A tyrosine on a strand of ParM, a chromosome segregation protein from Enterobacterales, is the landmark of this site. It lies between a lysine and an arginine, on a surface that also includes a proline-bearing loop and arginine-rich helices.

The target sequence is: MENTTQHRNSSLQQDVLYVLLKIRARNRNPIPFTAIFTILNKGRSREIERPNLRISCRTLVERRLLLKYRDQRTLTVAYTLSDTGKELAETIRKGREEE

The starting minibinder, with three helices, is: DAKSWDYKEGYRLYLEELVEEIKIARRNWIEAIRSGASKKKVRKARDHLIELIAVFRELRRLYLRLLKNGVDPEDLKLSND

Predicted structure:
Amino acid sequence: MENTTQHRNSSLQQDVLYVLLKIRARNRNPIPFTAIFTILNKGRSREIERPNLRISCRTLVERRLLLKYRDQRTLTVAYTLSDTGKELAETIRKGREEE
Amino acid sequence: DAKSWDYKEGYRLYLEELVEEIKIARRNWIEAIRSGASKKKVRKARDHLIELIAVFRELRRLYLRLLKNGVDPEDLKLSND
């Protein structure tokens, strides 16, 4: 089995990148984890488990596809796309939305 | 490893940006209709607008809840990642 962490992103990881691209404002404000969770679950017949999304976001940060933000007072966590993450998300969007 | 973030300012700025994105999406949908674009393109533009409005409503709800009740306990686990 190839090491899939180096060659591709899981379906959930791709969904995170896609959602962040689609709902990202023109500025670079980070998007809270709970917002990502809520948005991803709106269109699903089976709910995503919070721990699975947490792991996916952590992996994407480790791969430098996401940047992580924390409010030091409240410990609230948010993410935005890195430049590389944006490029990958654009490729995913193009494949899903057909030219 | 995480960058510093102000959640109140962050939510406010993002909600304001979503208002602007909604305005743009509405304009794009109307233009698709006026220009006689394909039914698929018109439907895609409409669905994008609806998605943005739904996102705006959910984020505003989450923001108001955060202001009232404080941090979601699940977010504390994320801080330790």

All structures here, and all verdicts on whether binding rises, falls or holds, are computed rather than measured. Each variant is compared with the parent, meaning the best design so far, and replacements are always in the binder.

## Positions 5, 78 and 81

Do W to M at position 5, L to P at 78 and D to Q at 81 weaken or strengthen the grip? W5, in the opening loop, lies against the target's P30, P32 and landmark Y69. L78 in helix 3 meets target F33, R54 and V77, while the terminal D81 pairs with target R54 and R58.

They weaken the predicted grip, so the parent stays. The variant cannot be placed reliably, but a lost ring, a proline in a helix and a lost charge could each contribute.

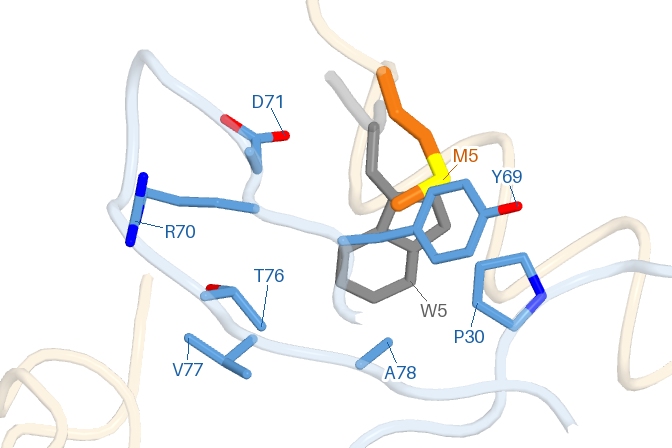
W to M at position 5, old side chain gray and new orange, with target residues including P30 and Y69 in blue. Throughout, dashed lines are the polar contacts of just the one model drawn; the text follows the consensus of the predictions, so the two can differ.

## Positions 3, 51 and 74

How would you classify K to P at position 3, E to F at 51 and E to K at 74? The K3 backbone hydrogen-bonds to target K68 and R70, E51 grazes target K22, and E74 forms a salt bridge with target R54.

Predicted binding is decreased, and the pose is uncertain. Proline lacks a backbone hydrogen to donate, and the arginines may repel lysine.

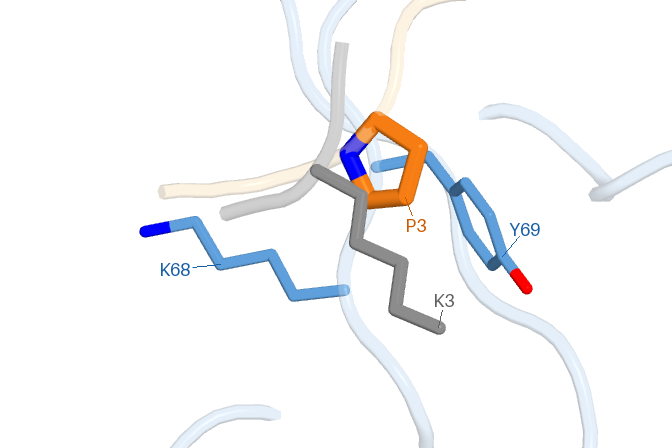
K to P at position 3, beside target K68 and Y69.

## Positions 2, 18 and 65

What is the impact of A to M at position 2, L to Y at 18 and R to K at 65? A2 rests on target K68, Y69 and R70, L18 has no lasting partner, and R65 skims target T34.

Computed binding strength is about the same, and the parent stays. M2 keeps only target R70 and Y18 reaches target I39, while salt bridges to target R26 and R50 disappear. Gains and losses may cancel.

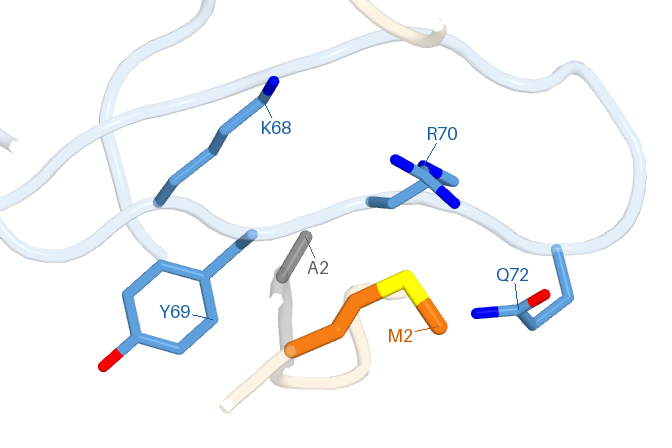
A to M at position 2, beside target K68, Y69 and R70.

## Position 17

Does E to F at position 17 loosen or tighten the grip? E17, in helix 1, hydrogen-bonds to the backbone of target R26 and touches target N27.

It greatly tightens the predicted grip, and this variant becomes the parent. F17 lies against target I23, R26 and N27. The isoleucine and the arginine's hydrocarbon stem probably offer a nonpolar surface that suits a ring better than a carboxylate, despite the nearby positive charge.

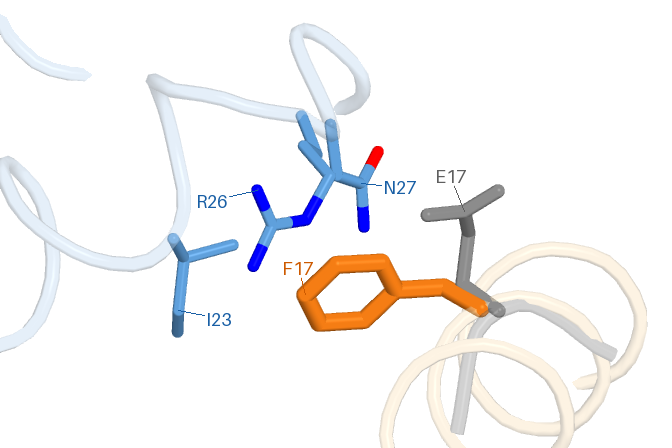
E to F at position 17, with target I23, R26 and N27.

## Positions 24, 75 and 81

Is binding increased, decreased or unchanged by I to T at position 24, D to Y at 75 and D to N at 81? I24 touches target R26, D75 pairs with target R50, and D81 with target R54 and R58.

It is predicted to decrease. T24 loses its contact, Y75 leans on target R50, and N81 only brushes target R58. Neutral side chains cannot form salt bridges, which may explain part of the loss.

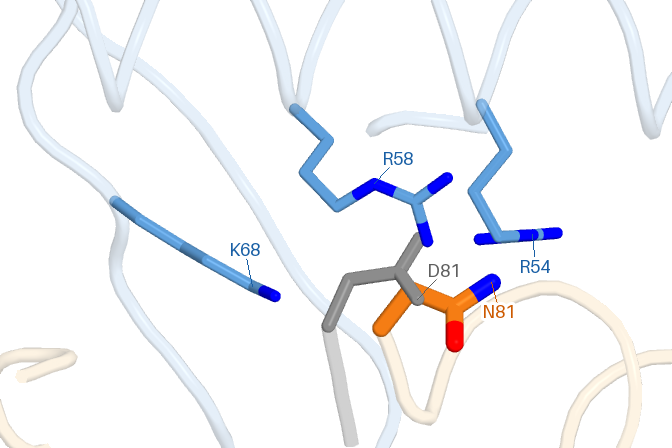
D to N at position 81, near target R54 and R58.

## Positions 3, 8 and 81

What follows from K to P at position 3, K to Q at 8 and D to Q at 81? K3 bonds to the target strand, K8 sits near the like-charged target R73, and D81 pairs with target R54 and R58.

Modelled binding strength falls sharply. All three new residues make only glancing contact, and the binder's A2 slips off target K68 and R70. Losing backbone pairing and salt bridges apparently outweighs any relief from repulsion.

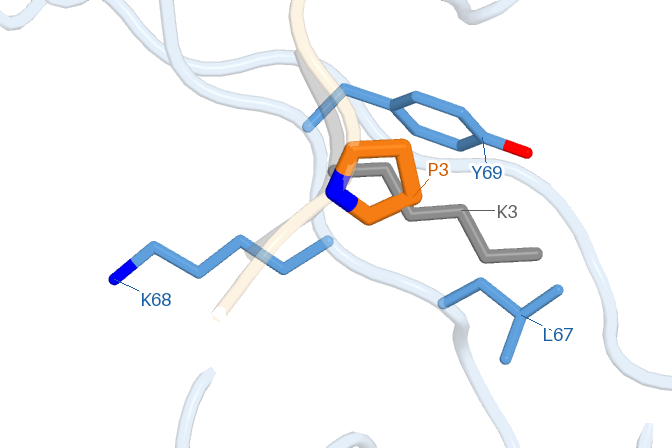
K to P at position 3, with target L67, K68 and Y69.

## Position 5

Does W to I at position 5 alone weaken or strengthen the grip? W5 spans target P30, P32, Y69, T76, V77 and A78, and its backbone bonds to target R70.

It greatly weakens the predicted grip, leaving no dependable pose. Isoleucine is hydrophobic too, but probably too small to bridge the target's loop and strands as tryptophan's broad, flat rings do.

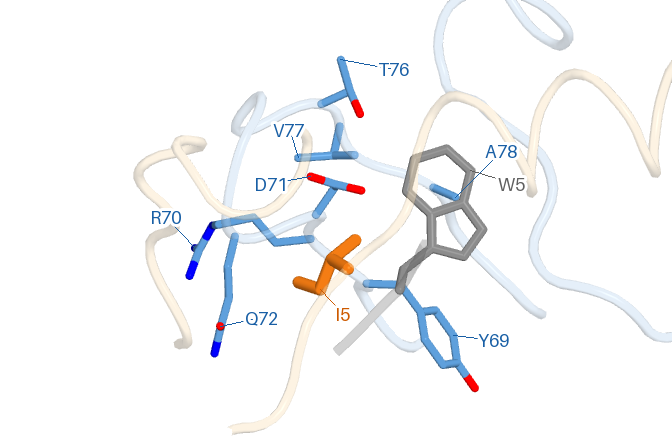
W to I at position 5, near target Y69, T76 and A78.

## Positions 14 and 51

How would you classify Y to F at position 14 with E to H at 51? Y14 in helix 1 nestles among target I23, I31, P32 and A35, and E51 in helix 2 touches target K42.

Predicted binding is increased, and both replacements carry forward. F14 adds target I39, while H51 hydrogen-bonds to the backbone of target I39 and K42. Shedding a hydroxyl may suit the nonpolar patch, though either replacement could be responsible.

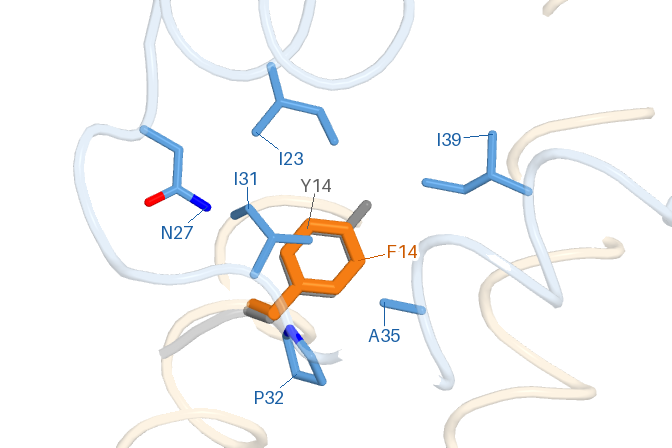
Y to F at position 14, among target I23, I31, P32, A35 and I39.

## Positions 5, 13 and 17

What is the impact of W to I at position 5, L to K at 13 and F to Y at 17? W5 sits against target Y69 and the prolines, L13 grazes target N29, and F17 covers target I23, R26 and N27.

Computed binding strength drops steeply, with no trustworthy pose. The isoleucine does similar damage alone, so little can be inferred about the other two.

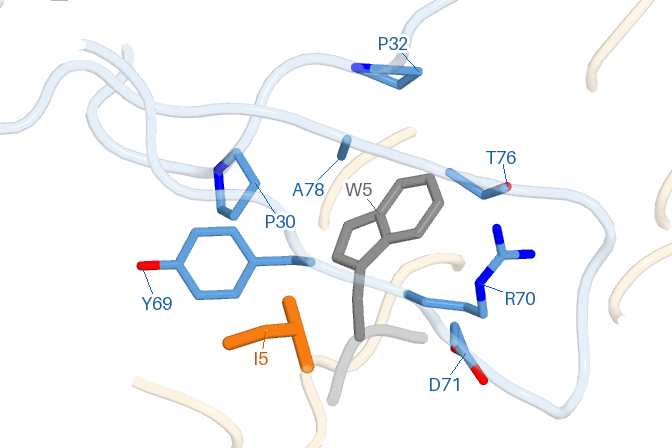
W to I at position 5, with target P30, P32 and Y69.

## Positions 11, 51 and 79

Do Y to M at position 11, H to E at 51 and S to W at 79 loosen or tighten the grip? Y11 touches target P32 and hydrogen-bonds to target T34. H51 bonds to target I39 and K42, and the S79 backbone to target K68 and R70.

Neither: the predicted grip is essentially unchanged, and the parent stays. M11 keeps target P32, E51 keeps target K42, and W79 finds target T34 and T76. The lost hydrogen bonds seem dispensable, unless the tryptophan compensates.

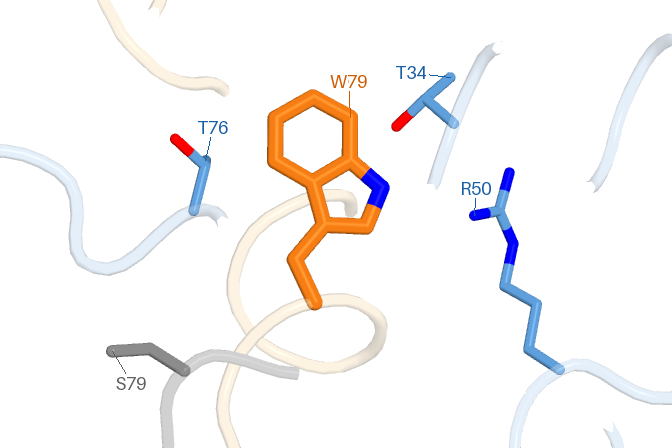
S to W at position 79, near target T34, R50 and T76.

## Positions 51, 62 and 76

Is binding increased, decreased or unchanged by H to N at position 51, L to K at 62 and L to I at 76? H51 bonds to the backbone of target I39 and K42, L62 touches target T34, and L76 touches target L75.

It is predicted to increase, giving a new parent. N51 rests on target K42 without those bonds, K62 keeps target T34, and I76 eases away from target L75, whose backbone now bonds to the binder's S79. These contacts do not clearly explain the gain.

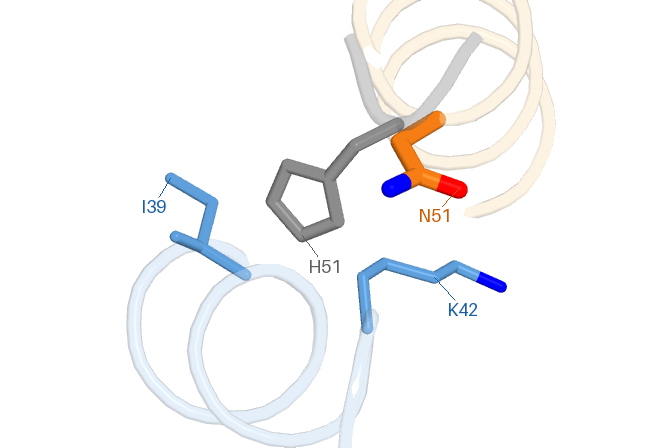
H to N at position 51, beside target I39 and K42.

## Position 5 in this parent

What does W to I at position 5 do to binding strength here? W5 still reaches from target P30 and P32 to target Y69 and A78.

Predicted strength decreases greatly, and the binder has no reliable placement. Gains elsewhere evidently cannot stand in for the large ring system.

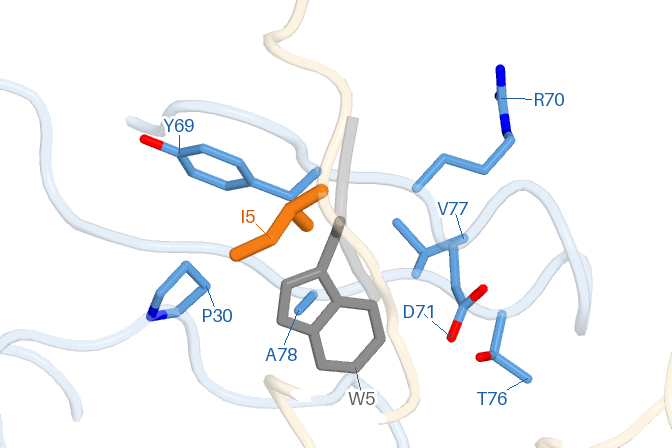
W to I at position 5, among target P30, Y69 and V77.

## Positions 59 and 79

Do L to F at position 59 and S to Q at 79 weaken or strengthen the grip? L59 in helix 2 covers target P32, T34 and A35, while S79 in helix 3 hydrogen-bonds to target K68, R70 and L75.

They weaken the modelled grip. F59 keeps the same partners, but Q79 loses those bonds, and the binder's L78 loses its bond to target K68. This hints at trouble around position 79, though size alone is an unlikely cause, since a variant with tryptophan there holds level.

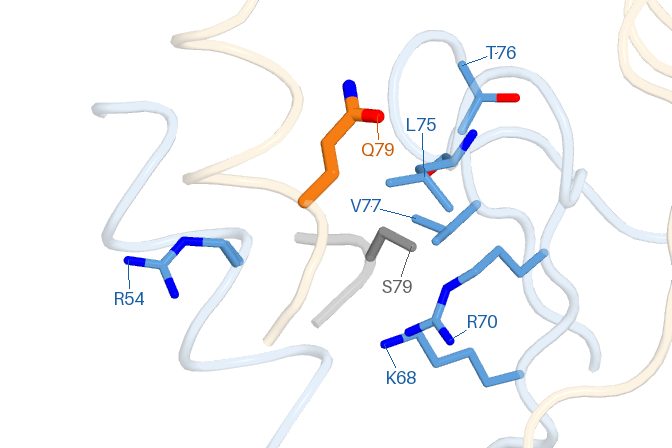
S to Q at position 79, near target K68, R70 and L75.

## Positions 6, 13 and 55

How would you classify D to L at position 6, L to I at 13 and V to M at 55? D6 lies near the like-charged target D71, L13 skims target N29, and V55 in helix 2 fits against target T38, I39 and K42.

Predicted binding is greatly decreased. Without a credible pose, contacts cannot say why. Methionine might crowd the target helix, or aspartate might be needed to cap the start of the binder's first helix.

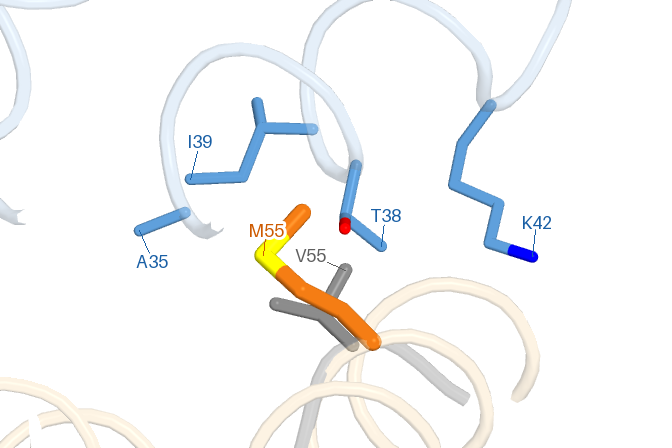
V to M at position 55, facing target A35, T38, I39 and K42.

## Positions 3, 5 and 78

What is the impact of K to P at position 3, W to F at 5 and L to P at 78? K3 and W5 pair with the target strand around Y69, and L78 meets target F33, R54 and V77.

Computed binding strength falls a long way. P3 and F5 still touch target Y69 but lose their backbone bonds, F5 misses target P32, T76 and V77, and P78 merely brushes target R54. The prolines and the smaller ring probably loosen both ends of the binder.

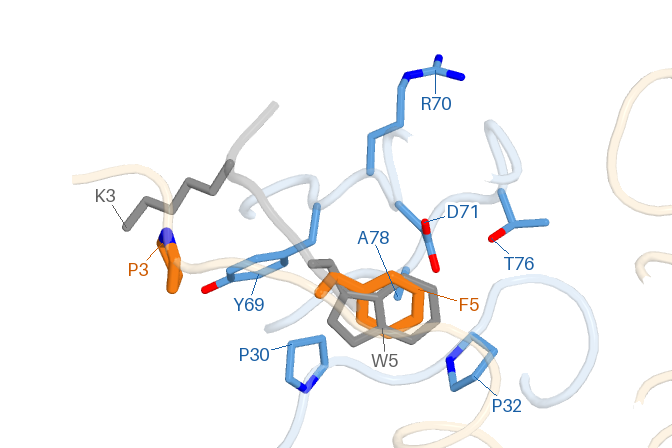
W to F at position 5 and K to P at 3, with target P30, P32 and Y69.

## Positions 17 and 77

Do F to T at position 17 and K to D at 77 loosen or tighten the grip? F17 covers target I23, R26 and N27, and K77 in helix 3 lies against target R54.

They loosen the predicted grip. T17 retains only target N27, with a hydrogen bond, whereas D77 gains a salt bridge to target R54 and backbone bonds to target R70 and L75. The lost ring probably costs more than these polar contacts return.

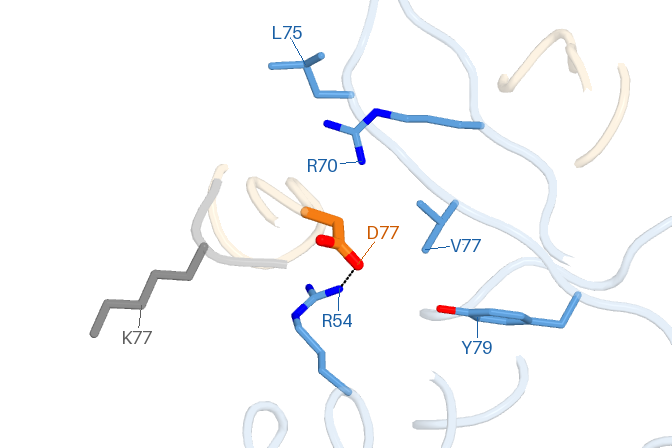
K to D at position 77, near target R54, R70 and L75.

## Position 11

Is binding increased, decreased or unchanged by Y to N at position 11? Y11, in helix 1, rests on target P32.

It is predicted to decrease. N11 hardly reaches the proline, and the binder's L66 and D75 leave target T76. Nonpolar reach seems to matter, which also fits the earlier methionine keeping this contact.

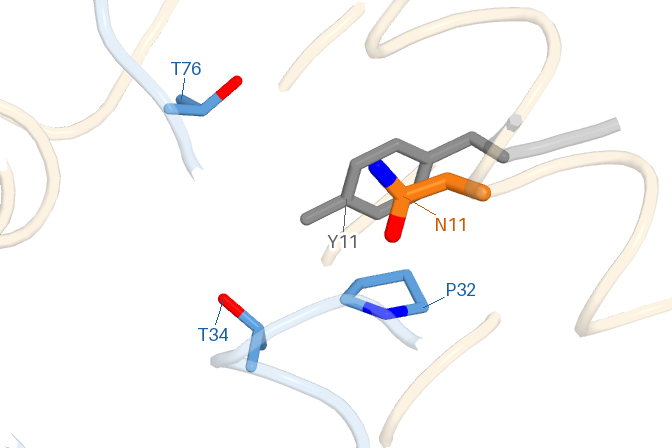
Y to N at position 11, with target P32, T34 and T76.

## Positions 13 and 71

What do L to K at position 13 and V to P at 71 do to binding strength? L13 grazes target N29, and V71, in the loop before helix 3, touches target T74.

Modelled strength decreases, so the parent stays. Both contacts persist, but the binder's D75 leaves target T76 and its S79 loses the bond to target L75. Proline may shift helix 3, though the contacts leave the cause open.

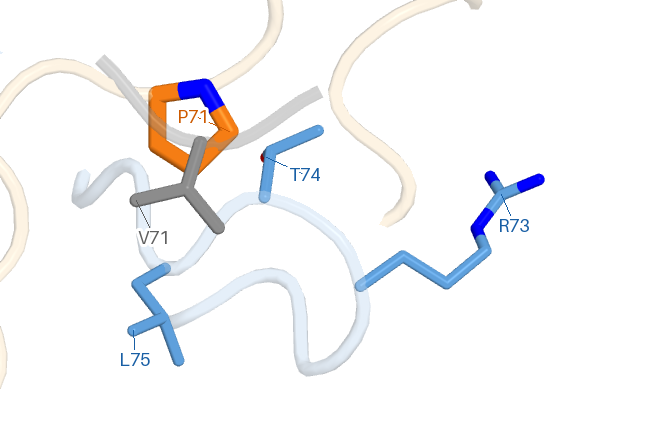
V to P at position 71, beside target R73, T74 and L75.

## What the target asks of a binder

The best design overall carries E to F at position 17, Y to F at 14, E to N at 51, L to K at 62 and L to I at 76. It is predicted to bind far better than the start, with a confidently modelled interface.

Its sequence is: DAKSWDYKEGYRLFLEFLVEEIKIARRNWIEAIRSGASKKKVRKARDHLINLIAVFRELRRKYLRLLKNGVDPEDIKLSND

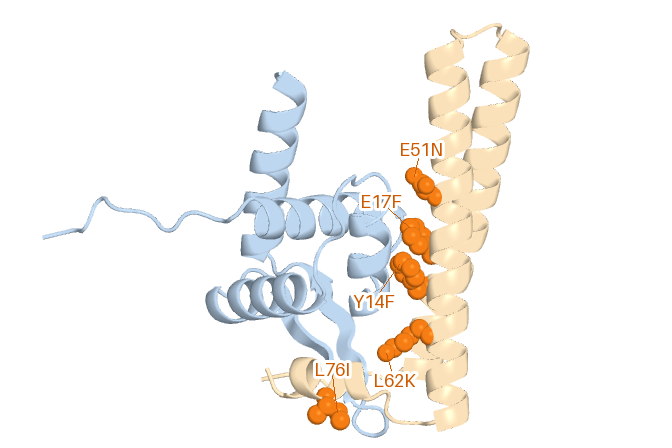
The final complex, target pale blue and binder pale orange, with side chains that differ from the start as orange spheres.

The predictions favor large nonpolar side chains around the target's proline loop and the adjoining helix. The clearest cases are tryptophan at binder position 5 against target Y69 and the prolines, phenylalanine at 17 over target I23 and R26, and a residue at 11 long enough to cover target P32. Phenylalanine at 14 and the replacements at 51, 62 and 76 are supported only in combination.

With less certainty, they favor backbone pairing at position 3, a compact valine at 55, leucine at 78, serine at 79, and acidic residues at 74 and 81 facing the target's arginines. They argue against shrinking the aromatic anchors, placing proline at 3 or 78, neutralizing the acidic tail, or trading a well-seated ring for extra polar contacts.